# Fitting a nanobody to a mealybug odorant-binding protein

The site on this odorant-binding protein from mealybugs (Pseudococcidae) mixes hydrophobic and charged side chains, many of them acidic, across helices and loops. A binder has to cover the nonpolar surface without cutting charges off from water or a partner.

Structures and outcomes here are all computed rather than measured, with each effect on binding judged from the interface of a predicted complex.

Target sequence: MFKLTSLILLFCVSTHVFADDIPEELKEMIKNLHNQCVGETGVSEAAIADANNGKFNGEESLKCYMKCLMASVGIIDDDGVFDGEAFVDLLPNSMKSHGEKLVKACKPEGSNACDVAYNLNLCNYNLDPSKYTLY

Starting nanobody: QVQLQESGGGLVQPGGSLRLSCAASGLTAKWYLMSWYRQAPGKERELVATTGFGLKSSQYADSVKGRFTISRDNAKNTVSLQMNSLKPEDTAVYYCNLFLRDDDGLKQYWGQGTQVTVSS

The two are predicted to dock like this:
Amino acid sequence: MFKLTSLILLFCVSTHVFADDIPEELKEMIKNLHNQCVGETGVSEAAIADANNGKFNGEESLKCYMKCLMASVGIIDDDGVFDGEAFVDLLPNSMKSHGEKLVKACKPEGSNACDVAYNLNLCNYNLDPSKYTLY
Amino acid sequence: QVQLQESGGGLVQPGGSLRLSCAASGLTAKWYLMSWYRQAPGKERELVATTGFGLKSSQYADSVKGRFTISRDNAKNTVSLQMNSLKPEDTAVYYCNLFLRDDDGLKQYWGQGTQVTVSS
Repeated sequence: MFKLTSLILLFCVSTHVFADDIPEELKEMIKNLHNQCVGETGVSEAAIADANNGKFNGEESLKCYMKCLMASVGIIDDDGVFDGEAFVDLLPNSMKSHGEKLVKACKPEGSNACDVAYNLNLCNYNLDPSKYTLY
Repeated sequence: QVQLQESGGGLVQPGGSLRLSCAASGLTAKWYLMSWYRQAPGKERELVATTGFGLKSSQYADSVKGRFTISRDNAKNTVSLQMNSLKPEDTAVYYCNLFLRDDDGLKQYWGQGTQVTVSS
């Protein structure tokens, strides 16, 4: 069995051109975080898929889902403080220049942490849609 | 080479407290994320709390906010989880998790787990 079955569980996974595929062990972590954050926020799977195609619906459930994922890997806190250095450190080497561009161009603005996460995700998408993935 | 050692689990009555600890050895990475996960019988493993190296505050699952506190001692590469006001639904095996990136890619390490049982 190829890794295709693991990709189905992640939904709209962007294809990578390089060998920086997500290791199998981390796919289980991502699946667990996806399920946990869907359960905590009530976001629909359709809204997640739509965001990967550039349709950001602006609903609170989607905003807080994005915050839940980012916070779960330690790059945003409950006050909406974004750790750009941690974000770039998490990226594979092939993505680090994109990450630096994001940190420079996208300001962590919003009235709460969910708004900040949403605005960062939208800004990231607009920088380069081909490099955006919401798990 | 990297090893995680958990301690502090046990049996406690509802409303009680426990403090879990996890020490990392063999760690050479400059940046790393330490987290606590838990898994109850028949359920998927869930993230409980996480703290990033540079963040001032930490992330918690909604079910534990206000009751649990994660703390980090960078000098000893140790993370702790103070668990207050424990409920029967907190019963699970608690796992320490370390996540880092090095020159060879993303790496993830798990402890062996420590049982927490909240029961009369």

Numbering is sequential along each chain and follows no antibody scheme. Every swap is in the nanobody, whose binding loops are CDR1, CDR2 and CDR3. Each candidate is compared with the parent sequence, the best design so far.

## L55→D and F99→G

Together, L55→D and F99→G give a large predicted loss. In the parent sequence, CDR2's L55 rests against target G74 and D83, and CDR3's F99 covers target L26, M29 and L90. The candidate has no reliable pose, but aspartate near an acid and removal of the ring are both plausible costs.

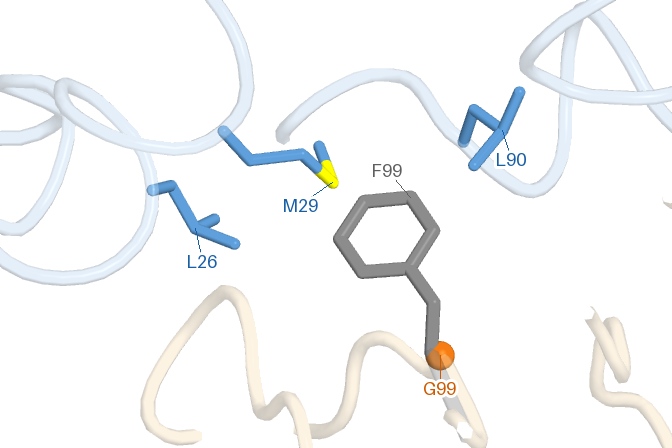
F99→G laid onto the parent's pose, with the old side chain gray, the new residue orange and target L26, M29 and L90 blue. Here and below, any dashes link polar atoms that lie close in one sampled model; a bond that most other predictions lack is treated as absent in the text.

## L55→M and Q108→S

With L55→M and Q108→S, the nanobody is a poorer predicted binder. It loses the branched leucine and shortens the CDR3 side chain that meets target L26. Its placement is too uncertain to show which matters.

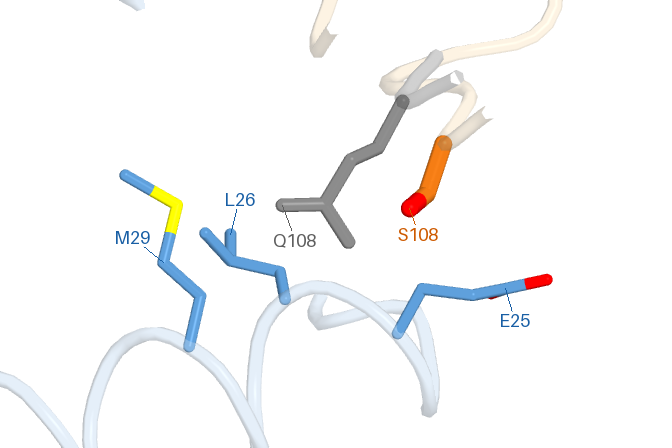
Q108→S with target E25, L26 and M29.

## W31→T and G54→S

W31→T and G54→S are predicted to strengthen binding greatly. In CDR1, tryptophan lies against target A86, D89 and L90; threonine gives up L90 but hydrogen-bonds to D89. In CDR2, serine bonds to target D83, which glycine only grazes. Small hydroxyl donors plausibly suit these carboxylates, though neither swap is isolated. Both enter the parent sequence.

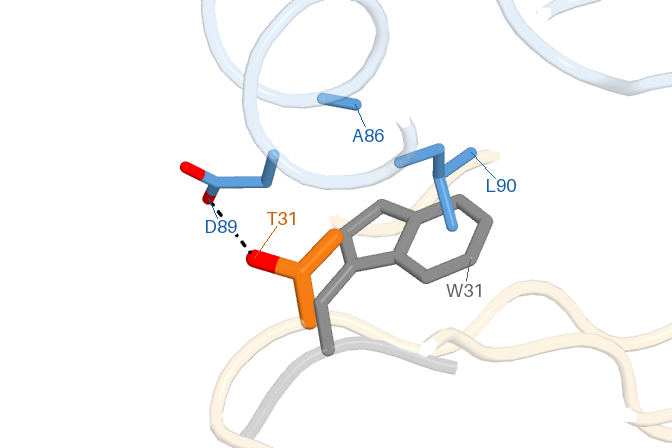
W31→T with target A86, D89 and L90.

## T31→K, R101→K, L106→K and Q108→H

T31→K, R101→K, L106→K and Q108→H are predicted to destabilize the complex severely. In the parent's CDR3, R101 hydrogen-bonds to the backbone of target L90 and L91, while L106 and Q108 touch target L26. No dependable pose emerges, so the cost of placing charge against that leucine is only an inference.

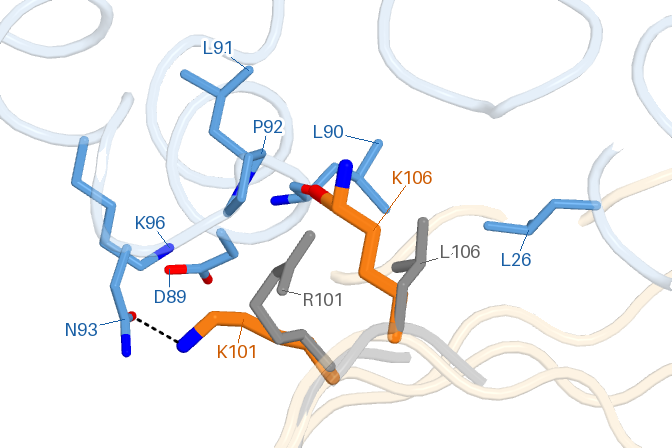
R101→K and L106→K with target L26, L90, L91 and P92.

## T31→H, L33→F, S57→H and F99→R

A large predicted loss follows T31→H, L33→F, S57→H and F99→R. The swaps alter the hydrogen-bond partners of target D89 and D77, enlarge CDR1's L33 beside target L90, and put charge where F99 meets hydrophobic residues. Any could contribute, and the model cannot place the candidate reliably.

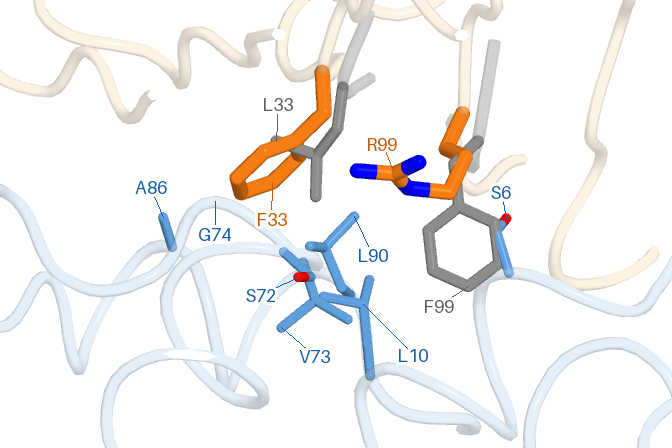
L33→F and F99→R with target S72, V73, A86 and L90.

## S54→Q and L106→M

S54→Q and L106→M are predicted to be harmless but bring no gain, so the parent sequence stays. Methionine keeps leucine's contact with target L26. Glutamine loses the bond to target D83 and only brushes it and E85, suggesting that this bond is dispensable.

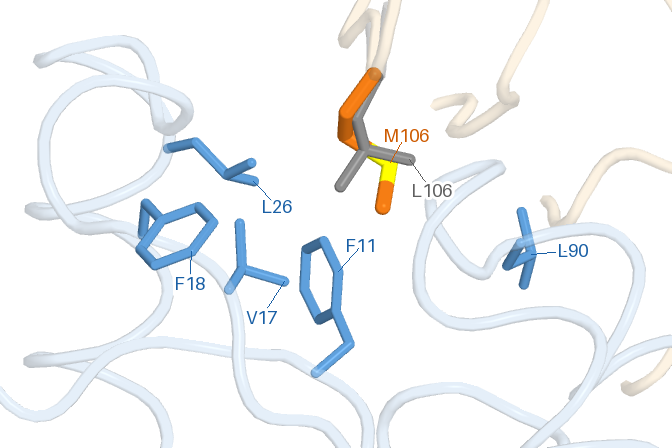
L106→M with target F18, L26 and L90.

## G52→A, S54→L, S58→D and R101→Y

Combining G52→A, S54→L, S58→D and R101→Y is predicted to weaken binding sharply. The new pose is unreliable. Judging from the parent, CDR2 would put a nonpolar group by target D83 and an acid by target D78, while CDR3 would lose arginine's bonds to the target backbone.

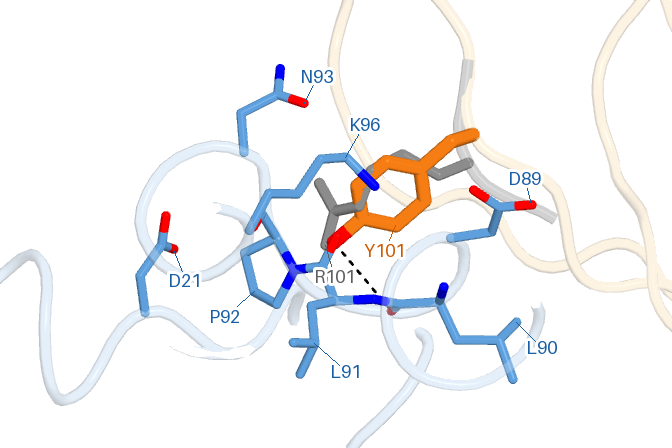
R101→Y with target L90, L91, P92 and K96.

## R101→L

On its own, R101→L makes a far poorer predicted binder. Arginine lies along target L90, L91 and P92 and donates hydrogen bonds that a leucine side chain cannot. This parent may depend on them, although no trustworthy pose shows what leucine does instead.

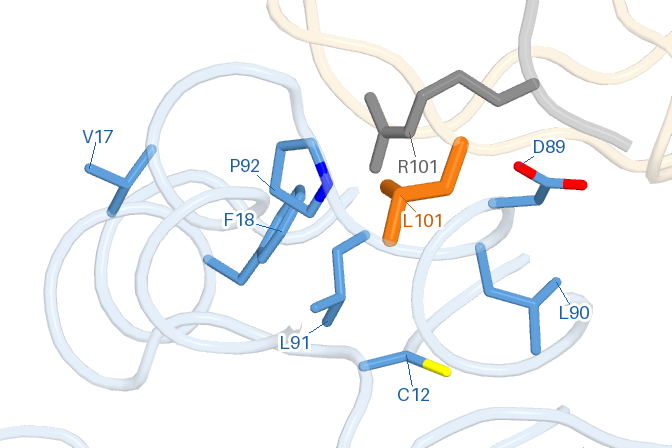
R101→L with target D89, L90, L91 and P92.

## L55→M and R101→N

The pair L55→M and R101→N is predicted to be harmful. Asparagine retains a bond to the backbone of target L91 and adds one to N93, but leaves P92. Methionine finds no stable contact where L55 nestles against target I75, I76, V81 and D83. Leucine's shape may matter there, though neither methionine candidate tests it alone.

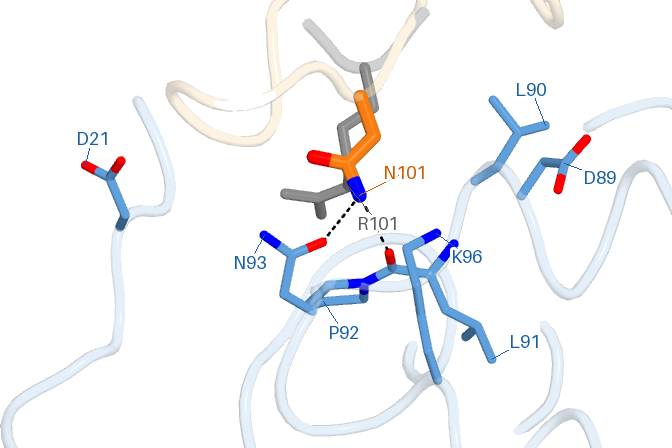
R101→N with target L90, L91, P92 and N93.

## T31→L, Q59→R, R101→Y and Q108→V

Predicted binding is about unchanged by T31→L, Q59→R, R101→Y and Q108→V, and none is kept. Leucine loses the bond to target D89, tyrosine trades backbone bonds for contact with target K96, and valine still meets target L26. In CDR2, R59 exchanges a bond to target K67 for a salt bridge to E40 and a bond to S72. Gains may offset losses.

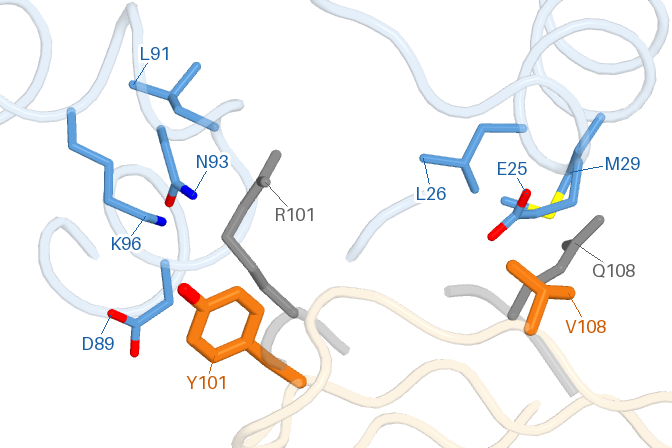
R101→Y and Q108→V with target L26, M29, L91 and K96.

## S57→K and Q108→A

S57→K with Q108→A yields a predicted gain. In CDR2, lysine gives up serine's bond to target D77 but still lies against it and forms a salt bridge with D79. Alanine only skims target E25 and L26, and framework E44 gains a bond to target N35. A positive charge plausibly suits the acidic loop, though the credit cannot be divided. Both swaps carry forward.

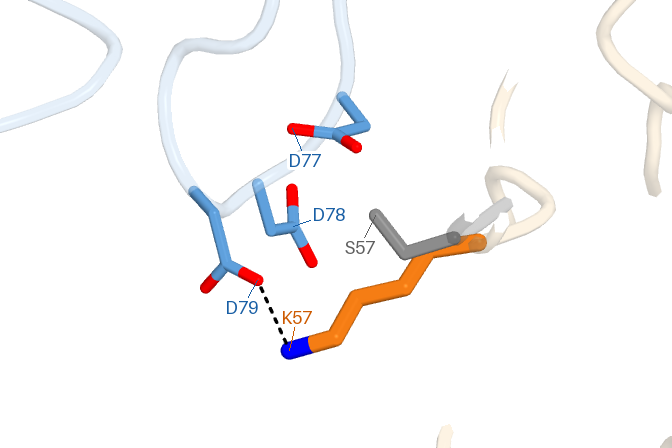
S57→K with target D77, D78 and D79.

## T31→E and R101→Y

T31→E and R101→Y are predicted to be very harmful. Glutamate sits against target D89 without threonine's hydrogen bond, probably repelling it. Tyrosine touches target L91, P92 and M95 but lacks arginine's backbone bonds. The pose shifts, and nanobody Q59 leaves target A71.

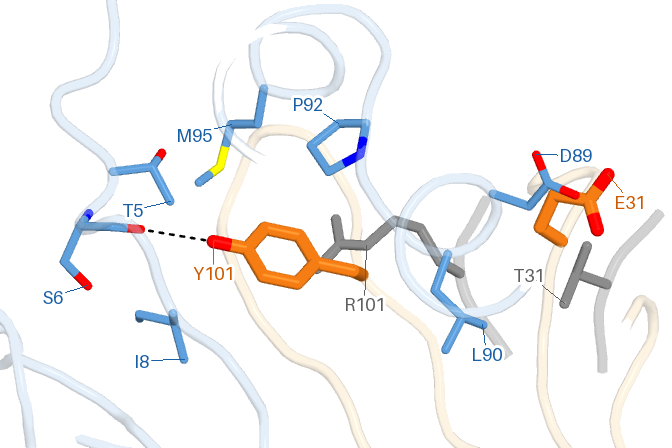
R101→Y and T31→E with target D89, L90, P92 and M95.

## G52→R and S54→K

G52→R and S54→K are predicted to weaken binding. Both positions go from glancing contact to salt bridges, R52 with target D83 and K54 with target E85. However, nanobody T31 loses its hold on target D89, so the longer side chains may disturb more than they add.

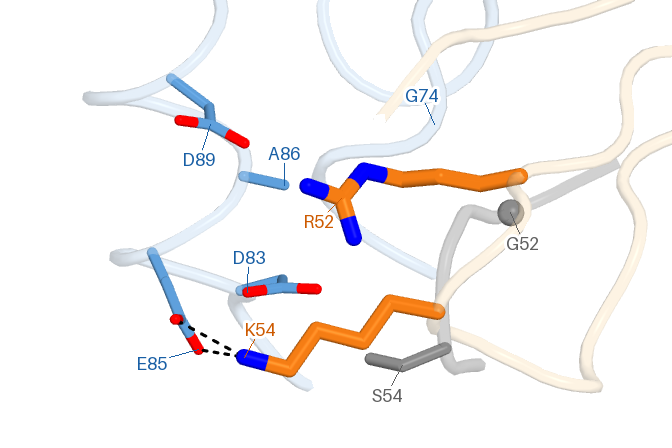
G52→R and S54→K with target D83, E85 and A86, the old binder laid onto the new pose.

## F99→Y and A108→N

The candidate carrying F99→Y and A108→N is a poorer predicted binder. Tyrosine keeps target L26 and M29 but loses L90, while asparagine meets L26 more fully than alanine. Framework Y37 also parts from target L33. Added polarity may be a poor match for this hydrophobic patch.

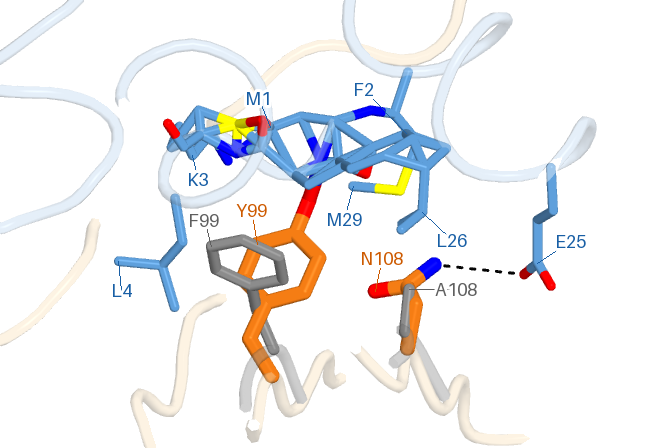
F99→Y and A108→N with target E25, L26 and M29.

## L33→V

L33→V is predicted to stabilize the complex and joins the parent sequence. Both the old and new CDR1 side chains touch target V73, so the contacts do not explain the gain.

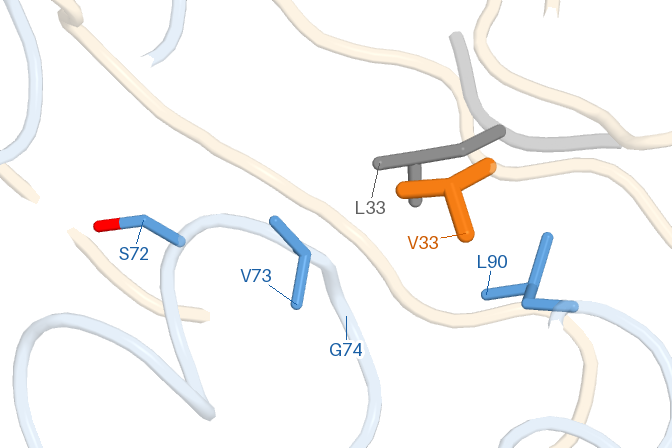
L33→V with target S72, V73, G74 and L90.

## F99→L, L100→A, R101→L and K107→R

F99→L, L100→A, R101→L and K107→R are predicted to be helpful, and these CDR3 swaps are all kept. L99 retains target M29 and V73 but releases L26 and L90, while position 100 still scarcely reaches the target. L101 rests on target L91 and P92 without arginine's backbone bond. R107 reaches target P23, where lysine only grazes L26, and framework W110 gains a bond to the backbone of target E25.

R101→L alone is a large predicted loss in an earlier parent, so its effect appears to depend on the surrounding sequence.

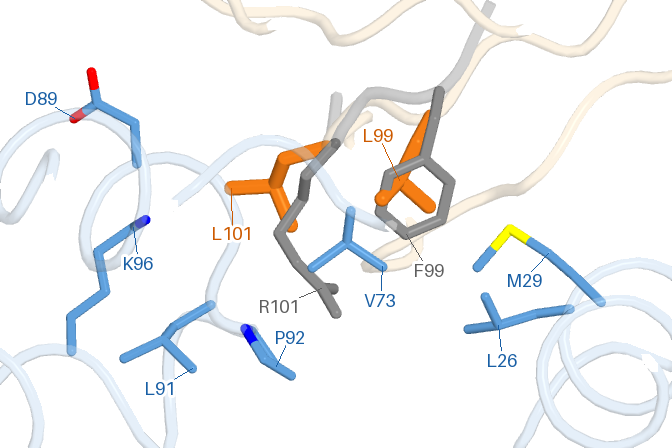
R101→L and F99→L with target M29, V73, L91 and P92.

## T31→Y, S35→D, L55→D and L106→W

T31→Y, S35→D, L55→D and L106→W produce a large predicted loss. In an altered pose, tyrosine keeps the bond to target D89 and adds L90, and tryptophan adds target P23. CDR1's position 35 stays marginal, moving from target S72 to M29. D55 holds none of leucine's contacts, which may outweigh the extra aromatic packing.

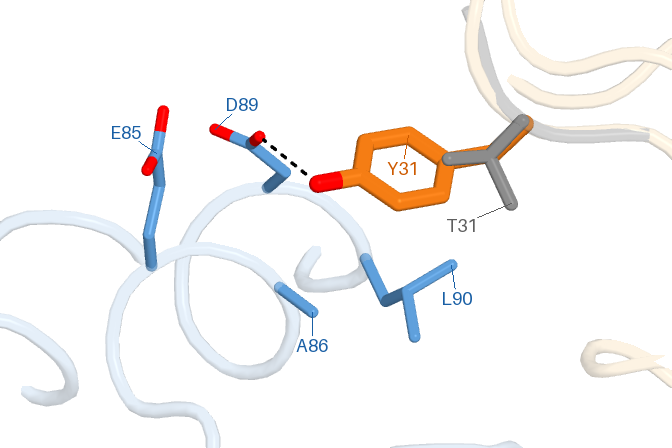
T31→Y with target A86, D89 and L90, the old binder laid onto the new pose.

## The resulting design

The best design carries W31→T, L33→V, G54→S, S57→K, F99→L, L100→A, R101→L, K107→R and Q108→A. It is a far better predicted binder than the start, with a confidently modelled interface.

Final sequence: QVQLQESGGGLVQPGGSLRLSCAASGLTAKTYVMSWYRQAPGKERELVATTGFSLKKSQYADSVKGRFTISRDNAKNTVSLQMNSLKPEDTAVYYCNLLALDDDGLRAYWGQGTQVTVSS

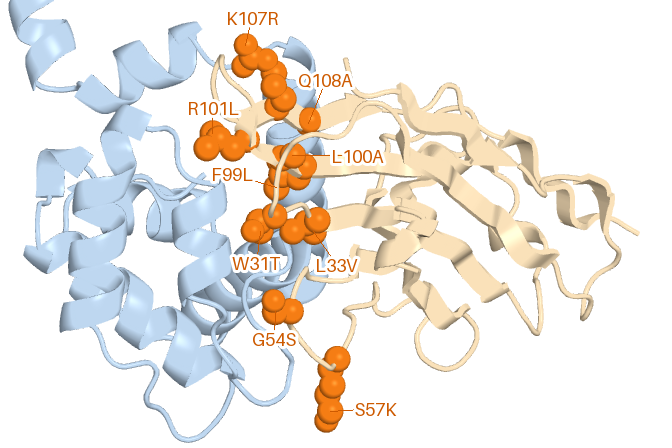
The whole final complex, with the target pale blue, the binder pale orange and side chains that differ from the start as orange spheres.

## What this target wants

In CDR1, the predictions favor a small hydrogen-bond donor at 31 for target D89 and valine at 33 against target V73. In CDR2, they favor leucine at 55 for target I75, I76 and V81, and lysine at 57 for target D79.

The favored CDR3 is largely nonpolar: L99, L106 and A108 cover target L26, M29, V73 and L90. Position 101 meets target L91 and P92, as arginine in the earlier loop or leucine in the remodelled one. The framework contributes too, with Y37 and L47 on target L33, R45 paired with target E28, and W110 against target E25 and M29.

The predictions disfavor acids at nanobody positions 31 and 55, methionine at 55, glycine or polar residues at 99, and long cations at 52 and 54 together. These cautions all come from combined swaps, so the share of each residue remains uncertain.